The target is a TNase-like domain-containing protein from Alphaproteobacteria.

Target sequence: MIRTMAGATIAALAVAGLATTAAARRYQPPSSPLPIAATTGVPTSIHDGDTFRFGKLRVRVWGIDAPELETQFGPAARAQLVQLVADRRVTCRDTGKRNHDRIVAQCWNWQGIDLAAAMTRTGWAVNWSTFSHGRYLADQQAAQRERRGVFAYGVQPWR

The site spans strands bearing His47 and Arg53, a loop and helix running from Leu69 to Gln83, and a patch around Trp124 and Tyr153. The binder, an 86-residue miniprotein, meets it with two helices and the long loop between them.

Starting sequence: MKKKEAEKILKHLFKARNNLSDLLLLLLTALGLVPYSPDGAGKPEPSKLSKEEQKEVKKIAEIVKKQIKEVRKKIDIVYDLRDDDD

All structures and effects on binding here are a prediction model's presumably reasonable guesses, not measurements. Each trial edits the working design, the best so far, and is compared with it.

## Trial 1: Asn18

Binder Asn18, in the first helix, rests against target Arg78. What does Asn18 to Phe do?

It brings a large predicted loss and is dropped. No reliable pose emerges; perhaps the ring is too bulky beside Arg78.

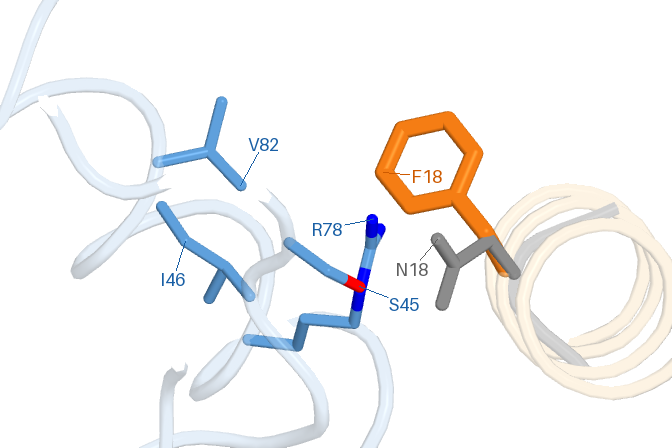
Asn18 to Phe on the earlier pose near target Ile46 and Arg78, with the old side chain gray, the new orange and the target blue. Here and below, any dashes link polar atoms that lie close in one sampled model; the text follows the consensus of the predictions, so the two can differ.

## Trial 2: Leu26 and Arg72

First-helix Leu26 touches target Thr9, while second-helix Arg72 forms salt bridges with target Glu68 and Glu70. How do Leu26 to Glu and Arg72 to Leu fare?

The design is more likely to bind, by the model, and both edits stay. Glu26 has no lasting contact, and Leu72 lies against target His47. Nonpolar packing may outweigh the salt bridges, but neither edit can be credited alone.

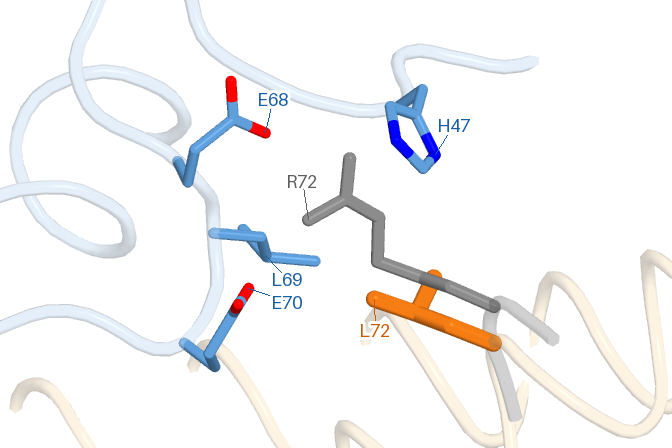
Arg72 to Leu, with target His47, Glu68, Leu69 and Glu70.

## Trial 3: Pro35 and Lys43

In the binder's loop, Pro35 leans on target Tyr153, and Lys43 has no steady partner. What follows from Pro35 to Phe and Lys43 to Leu?

A large predicted loss rules out the pair. The binder docks differently, with Phe35 against target Gln83 and its backbone hydrogen-bonded to Gln80. The ring may not fit where proline sat, though Leu43 could contribute.

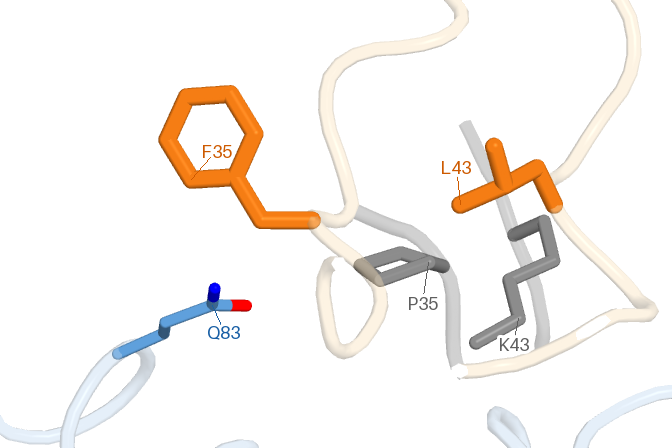
Pro35 to Phe and Lys43 to Leu, with target Gln83 and the old binder overlaid on the new pose.

## Trial 4: Tyr79 and Arg82

Late in the second helix, Tyr79 hydrogen-bonds to target Arg53, while Arg82 holds nothing consistently. Do Tyr79 to Asn and Arg82 to Tyr help?

They give a predicted gain and join the working design. Asn79 keeps the Arg53 bond, and Tyr82 meets target Lys56, plausibly extending the interface.

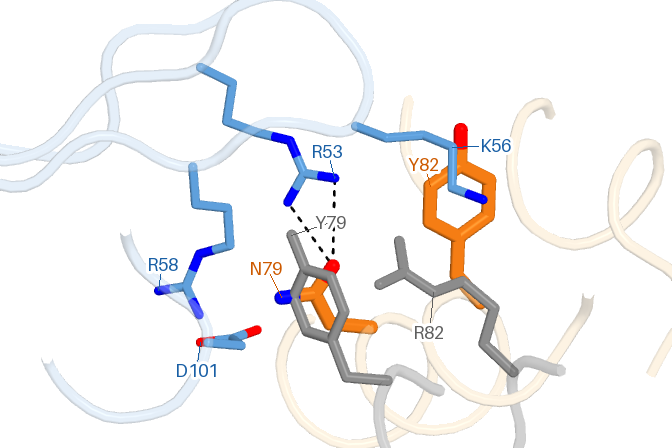
Tyr79 to Asn and Arg82 to Tyr, near target Arg53 and Lys56.

## Trial 5: Arg17 and Ser37

First-helix Arg17 hydrogen-bonds to target Ser45, His47 and the Ile46 backbone, and touches Leu69, but lies near the similarly charged Arg78. Binder loop residue Ser37 grazes target Gln80. What about Arg17 to Ala with Ser37 to Asn?

The model finds this variant far less likely to bind, and it is discarded. The pose shifts, Ala17 only brushes Arg78, and Asn37 has no stable contact. Losing arginine's hydrogen bonds is the likelier cause, though it is not isolated.

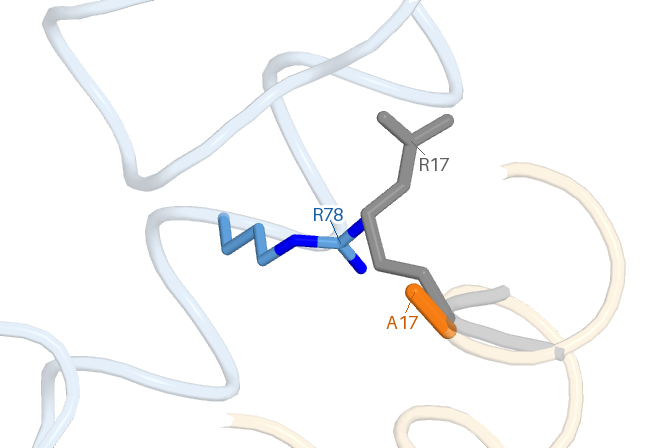
Arg17 to Ala near target Arg78, with the old binder overlaid on the new pose.

## Trial 6: Leu33 and Asp39

In the binder's loop, Leu33's backbone hydrogen-bonds to target Gln72, and Asp39 skims target Thr20 and Ala24. What comes of Leu33 to Gly and Asp39 to Pro?

The predicted loss is large, and neither stays. The model cannot place the binder reliably. Glycine loosens a backbone and proline restricts it, so either might distort the loop.

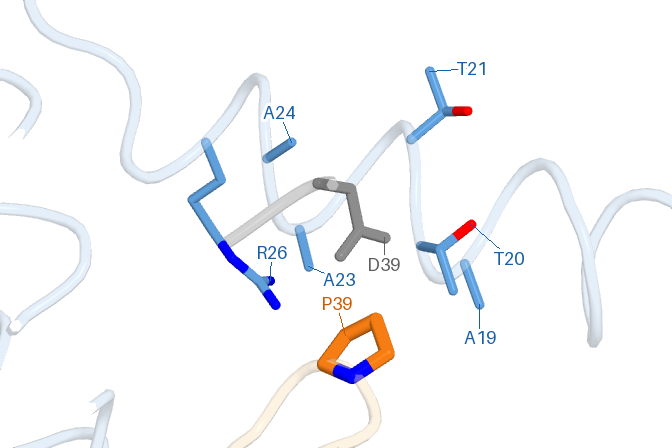
Asp39 to Pro on the earlier pose, near target Thr20 and Ala24.

## Trial 7: Asn79

Binder Asn79 hydrogen-bonds to target Arg53. What happens with Asn79 to Tyr, which restores the starting residue?

Binding becomes less likely, by the model, so Asn79 remains. Tyr79 lies against target Arg53, Gly55 and Lys56 and bonds to Gly55's backbone, while contacts in the binder's loop rearrange. Asparagine itself therefore matters, perhaps because it fits better alongside Tyr82.

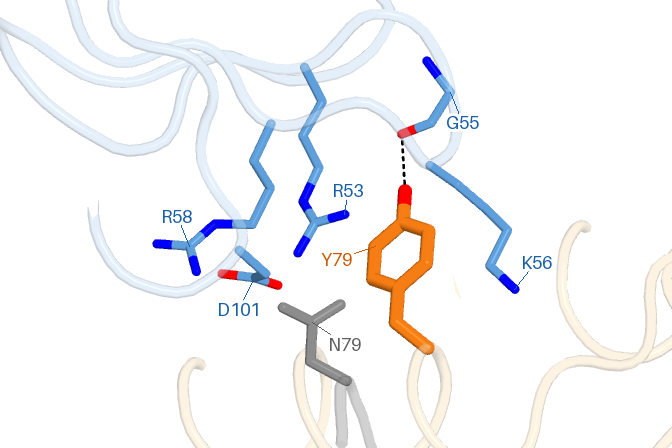
Asn79 to Tyr, with target Arg53, Gly55 and Lys56.

## Trial 8: Asn79 and Tyr82

Binder Asn79 bonds to target Arg53, and binder Tyr82 rests on target Lys56. How does Asn79 to Tyr do alongside Tyr82 to Glu?

The pair is a predicted loss and is set aside. Tyr79 hydrogen-bonds to Arg53, and Glu82 forms a salt bridge with Lys56. That charge pairing apparently cannot make up for replacing Asn79 and Tyr82.

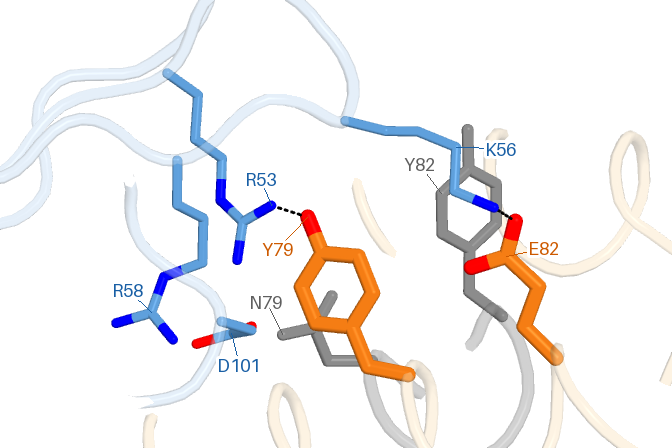
Asn79 to Tyr and Tyr82 to Glu, near target Arg53 and Lys56.

## Trial 9: Phe14

First-helix Phe14 sits against target Ser45 and Arg53. What is the effect of Phe14 to His?

A large predicted loss leaves Phe14 in place. His14 touches Ser45 and bonds to the target's Thr44 backbone, but the pose shifts, and binder positions 14 and 79 lose their Arg53 contacts. The larger, nonpolar ring probably seats this region better.

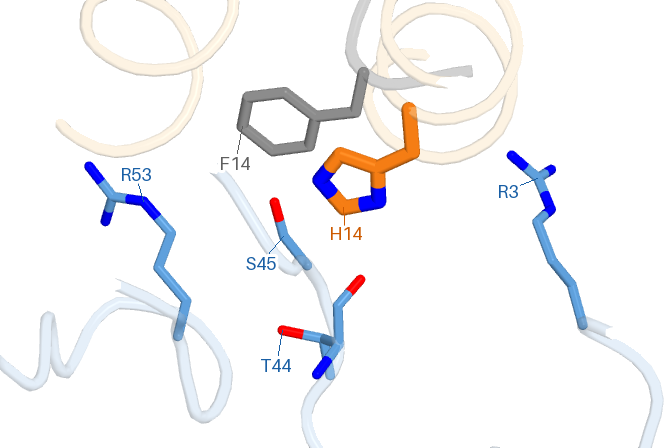
Phe14 to His, with target Thr44, Ser45 and Arg53.

## Trial 10: Pro35

Pro35 in the binder's loop now nestles among target Trp124, Gly149, Ala152 and Tyr153. How does Pro35 to Asn turn out?

By the model, the design is more likely to bind, and the edit is kept. Asn35's backbone hydrogen-bonds to Tyr153, replacing bonds from binder Gly32 and Val34, while binder Tyr36 gains a bond to target Gln80. Asparagine may let the loop settle by offering the backbone NH that proline lacks, without phenylalanine's bulk.

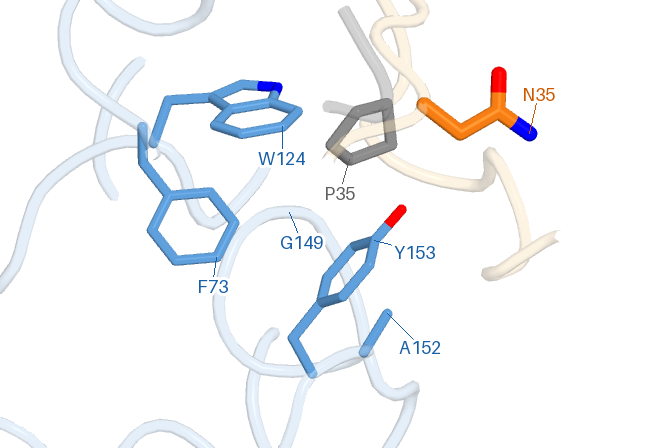
Pro35 to Asn, with target Trp124, Gly149, Ala152 and Tyr153.

## Trial 11: Ser21

First-helix Ser21 touches target Leu69. Does Ser21 to Asp improve matters?

It is a predicted loss, so serine stays. Asp21 forms a salt bridge with target Arg78, but the pose shifts, costing binder Phe14 and Arg17 some strand contacts. The new attraction may pull the helix out of position.

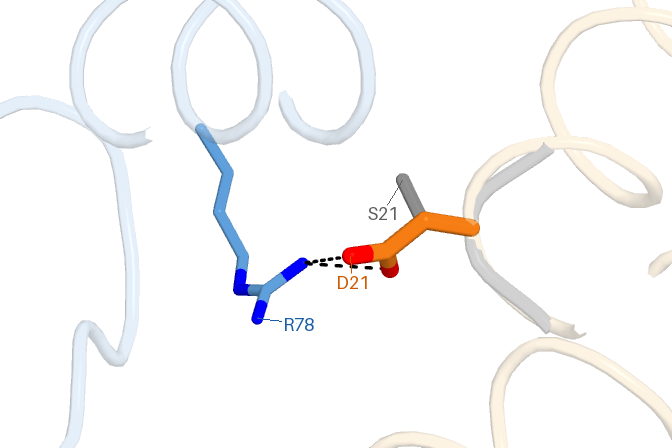
Ser21 to Asp near target Arg78, with the old binder overlaid on the new pose.

## Trial 12: Leu33 and Lys43

In the binder's loop, Leu33 holds target Gln72 through packing and a backbone hydrogen bond, and Lys43 grazes target Tyr153. What do Leu33 to Met and Lys43 to Arg change?

Predicted binding is about the same, and the working design stands. Both replacements keep the old contacts, as their similar chemistry would suggest.

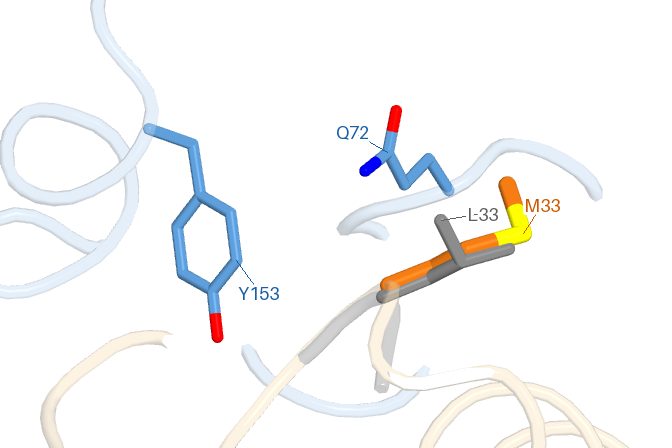
Leu33 to Met, with target Gln72 and Tyr153.

## Trial 13: Lys65

Second-helix Lys65 lies along target Glu70. Where does Lys65 to Asn lead?

It leads to a predicted loss and is dropped. Asn65 still touches Glu70 and bonds to its backbone, but binder Leu24 and Ile68 lose contact with that residue. A long, positive side chain probably suits this acidic spot better.

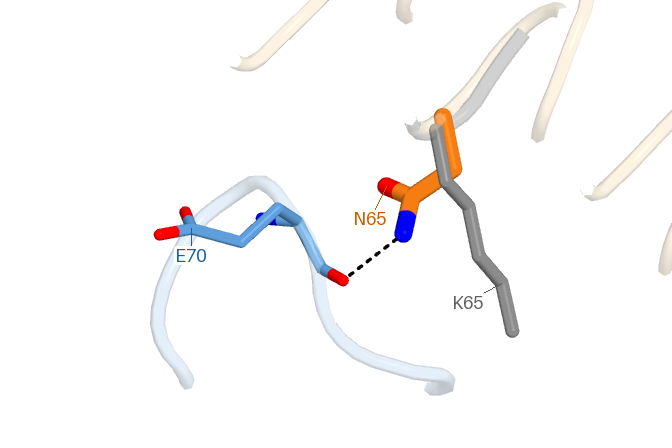
Lys65 to Asn near target Glu70, with the old binder overlaid on the new pose.

## Trial 14: Pro38 and Lys69

Binder loop residue Pro38 touches target Gln83 and bonds through its backbone to Gln80; second-helix Lys69 meets target Glu70. What results from Pro38 to Asn with Lys69 to Tyr?

The variant is much less likely to bind, by the model, and is rejected. In a shifted pose, Asn38 has no steady partner, and Tyr69 bonds to the target's Trp110 backbone. Lost loop rigidity or lost charge near Glu70 could be responsible.

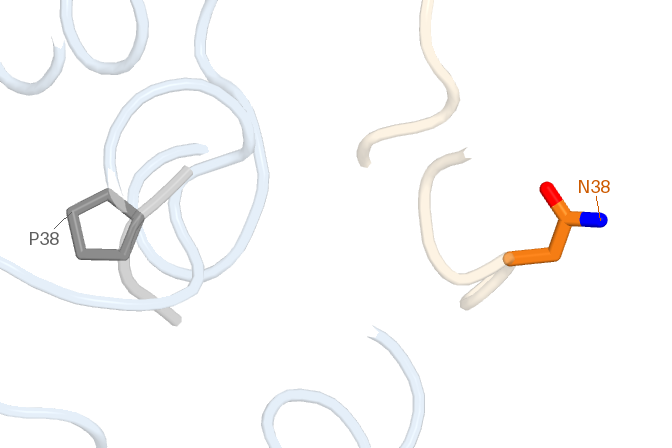
Pro38 to Asn, with the old binder overlaid on the new pose.

## Trial 15: Tyr36 and Ser37

In the binder's loop, Tyr36 covers target Ala76, Ala79, Gln80 and Trp124 and hydrogen-bonds to Gln80; neighboring Ser37 skims the last two. How do Tyr36 to Phe and Ser37 to Val compare?

The prediction hardly moves, and neither is adopted. Phe36 keeps the packing and adds target Gln83, while Val37 makes no lasting contact. The ring seems to matter more than its hydroxyl.

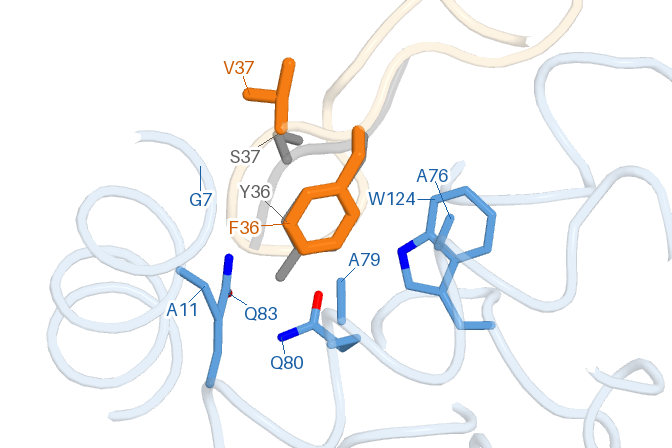
Tyr36 to Phe and Ser37 to Val, with target Ala76, Ala79, Gln80, Gln83 and Trp124.

## Trial 16: Asp22

First-helix Asp22 now only brushes target Arg78. What does Asp22 to Phe bring?

There is no clear predicted gain or loss, so Asp22 stays. Phe22 also just reaches Arg78, suggesting a peripheral position with room to spare.

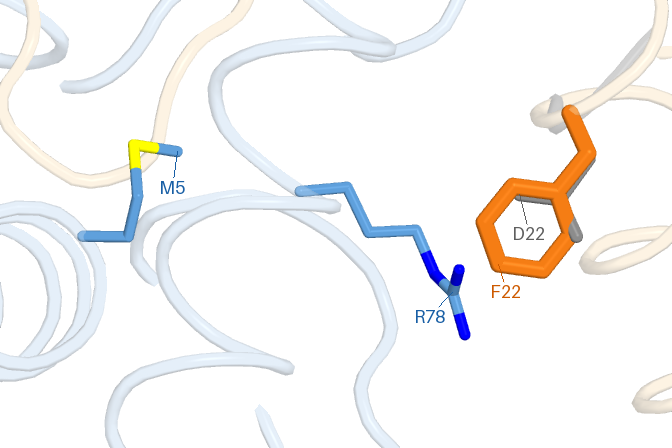
Asp22 to Phe, with target Met5 and Arg78.

## Trial 17: Asp39 and Asp83

Binder loop residue Asp39 bonds through its backbone to target Arg148, and Asp83, in the binder's tail, grazes target Lys56. What follows Asp39 to Glu and Asp83 to Glu?

The model rates binding about equally likely, and neither is kept. Glu39 retains its bond, adds a backbone bond to target Gln80 and touches Thr122. Glu83 approaches the negative target Asp101, so the effects may cancel or simply be small.

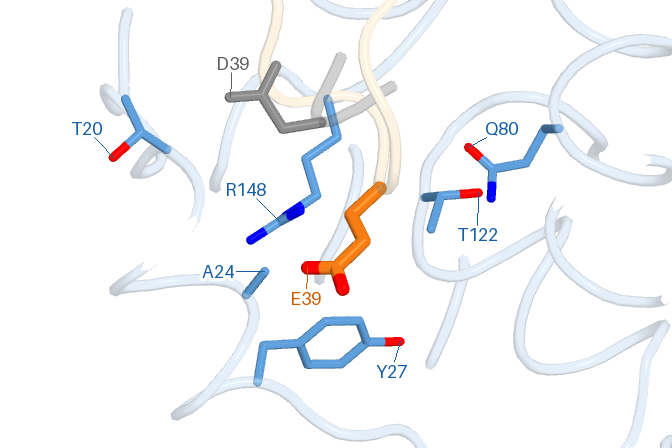
Asp39 to Glu, with target Gln80, Thr122 and Arg148.

## What the target wants

The best design comes from trial 10 and carries Leu26 to Glu, Pro35 to Asn, Arg72 to Leu, Tyr79 to Asn and Arg82 to Tyr. By the model, it is far more likely to bind than the start, and its interface is confidently placed.

Final sequence: MKKKEAEKILKHLFKARNNLSDLLLELLTALGLVNYSPDGAGKPEPSKLSKEEQKEVKKIAEIVKKQIKEVLKKIDIVNDLYDDDD

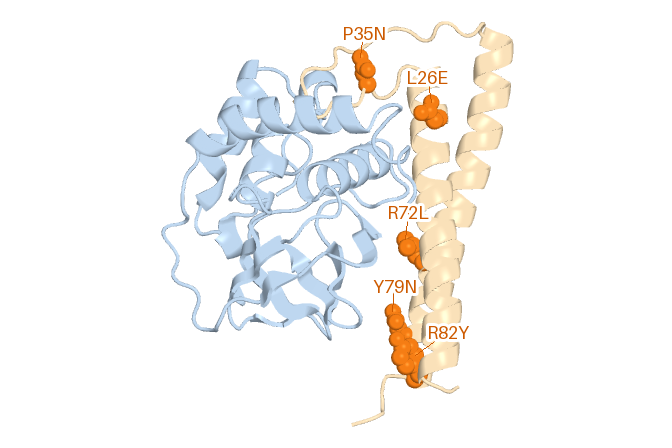
The final complex, with the target pale blue, the binder pale orange and changed side chains as orange spheres.

On the binder's first helix, the predictions favor a nonpolar ring at 14 and probably arginine at 17 against the target's strands, with compact, neutral polar residues at 18 and 21. Binder leucines 24, 25 and 28, never edited, cover the target between Glu70 and Ala76.

In the binder's loop, they favor asparagine at 35, an aromatic ring at 36 and a backbone able to bond to target Gln72, Gln80, Arg148 and Tyr153. On the second helix, they favor lysine at 65, and perhaps 69, beside target Glu70, and Asn79 with Tyr82 facing target Arg53 and Lys56.

The predictions argue against bulky rings at binder positions 18 and 79, acid at 21 and, less certainly, a ring at 35 or the backbone-altering edits at 33, 38 and 39. A new salt bridge or hydrogen bond is no assurance of a predicted gain, especially when it displaces existing contacts.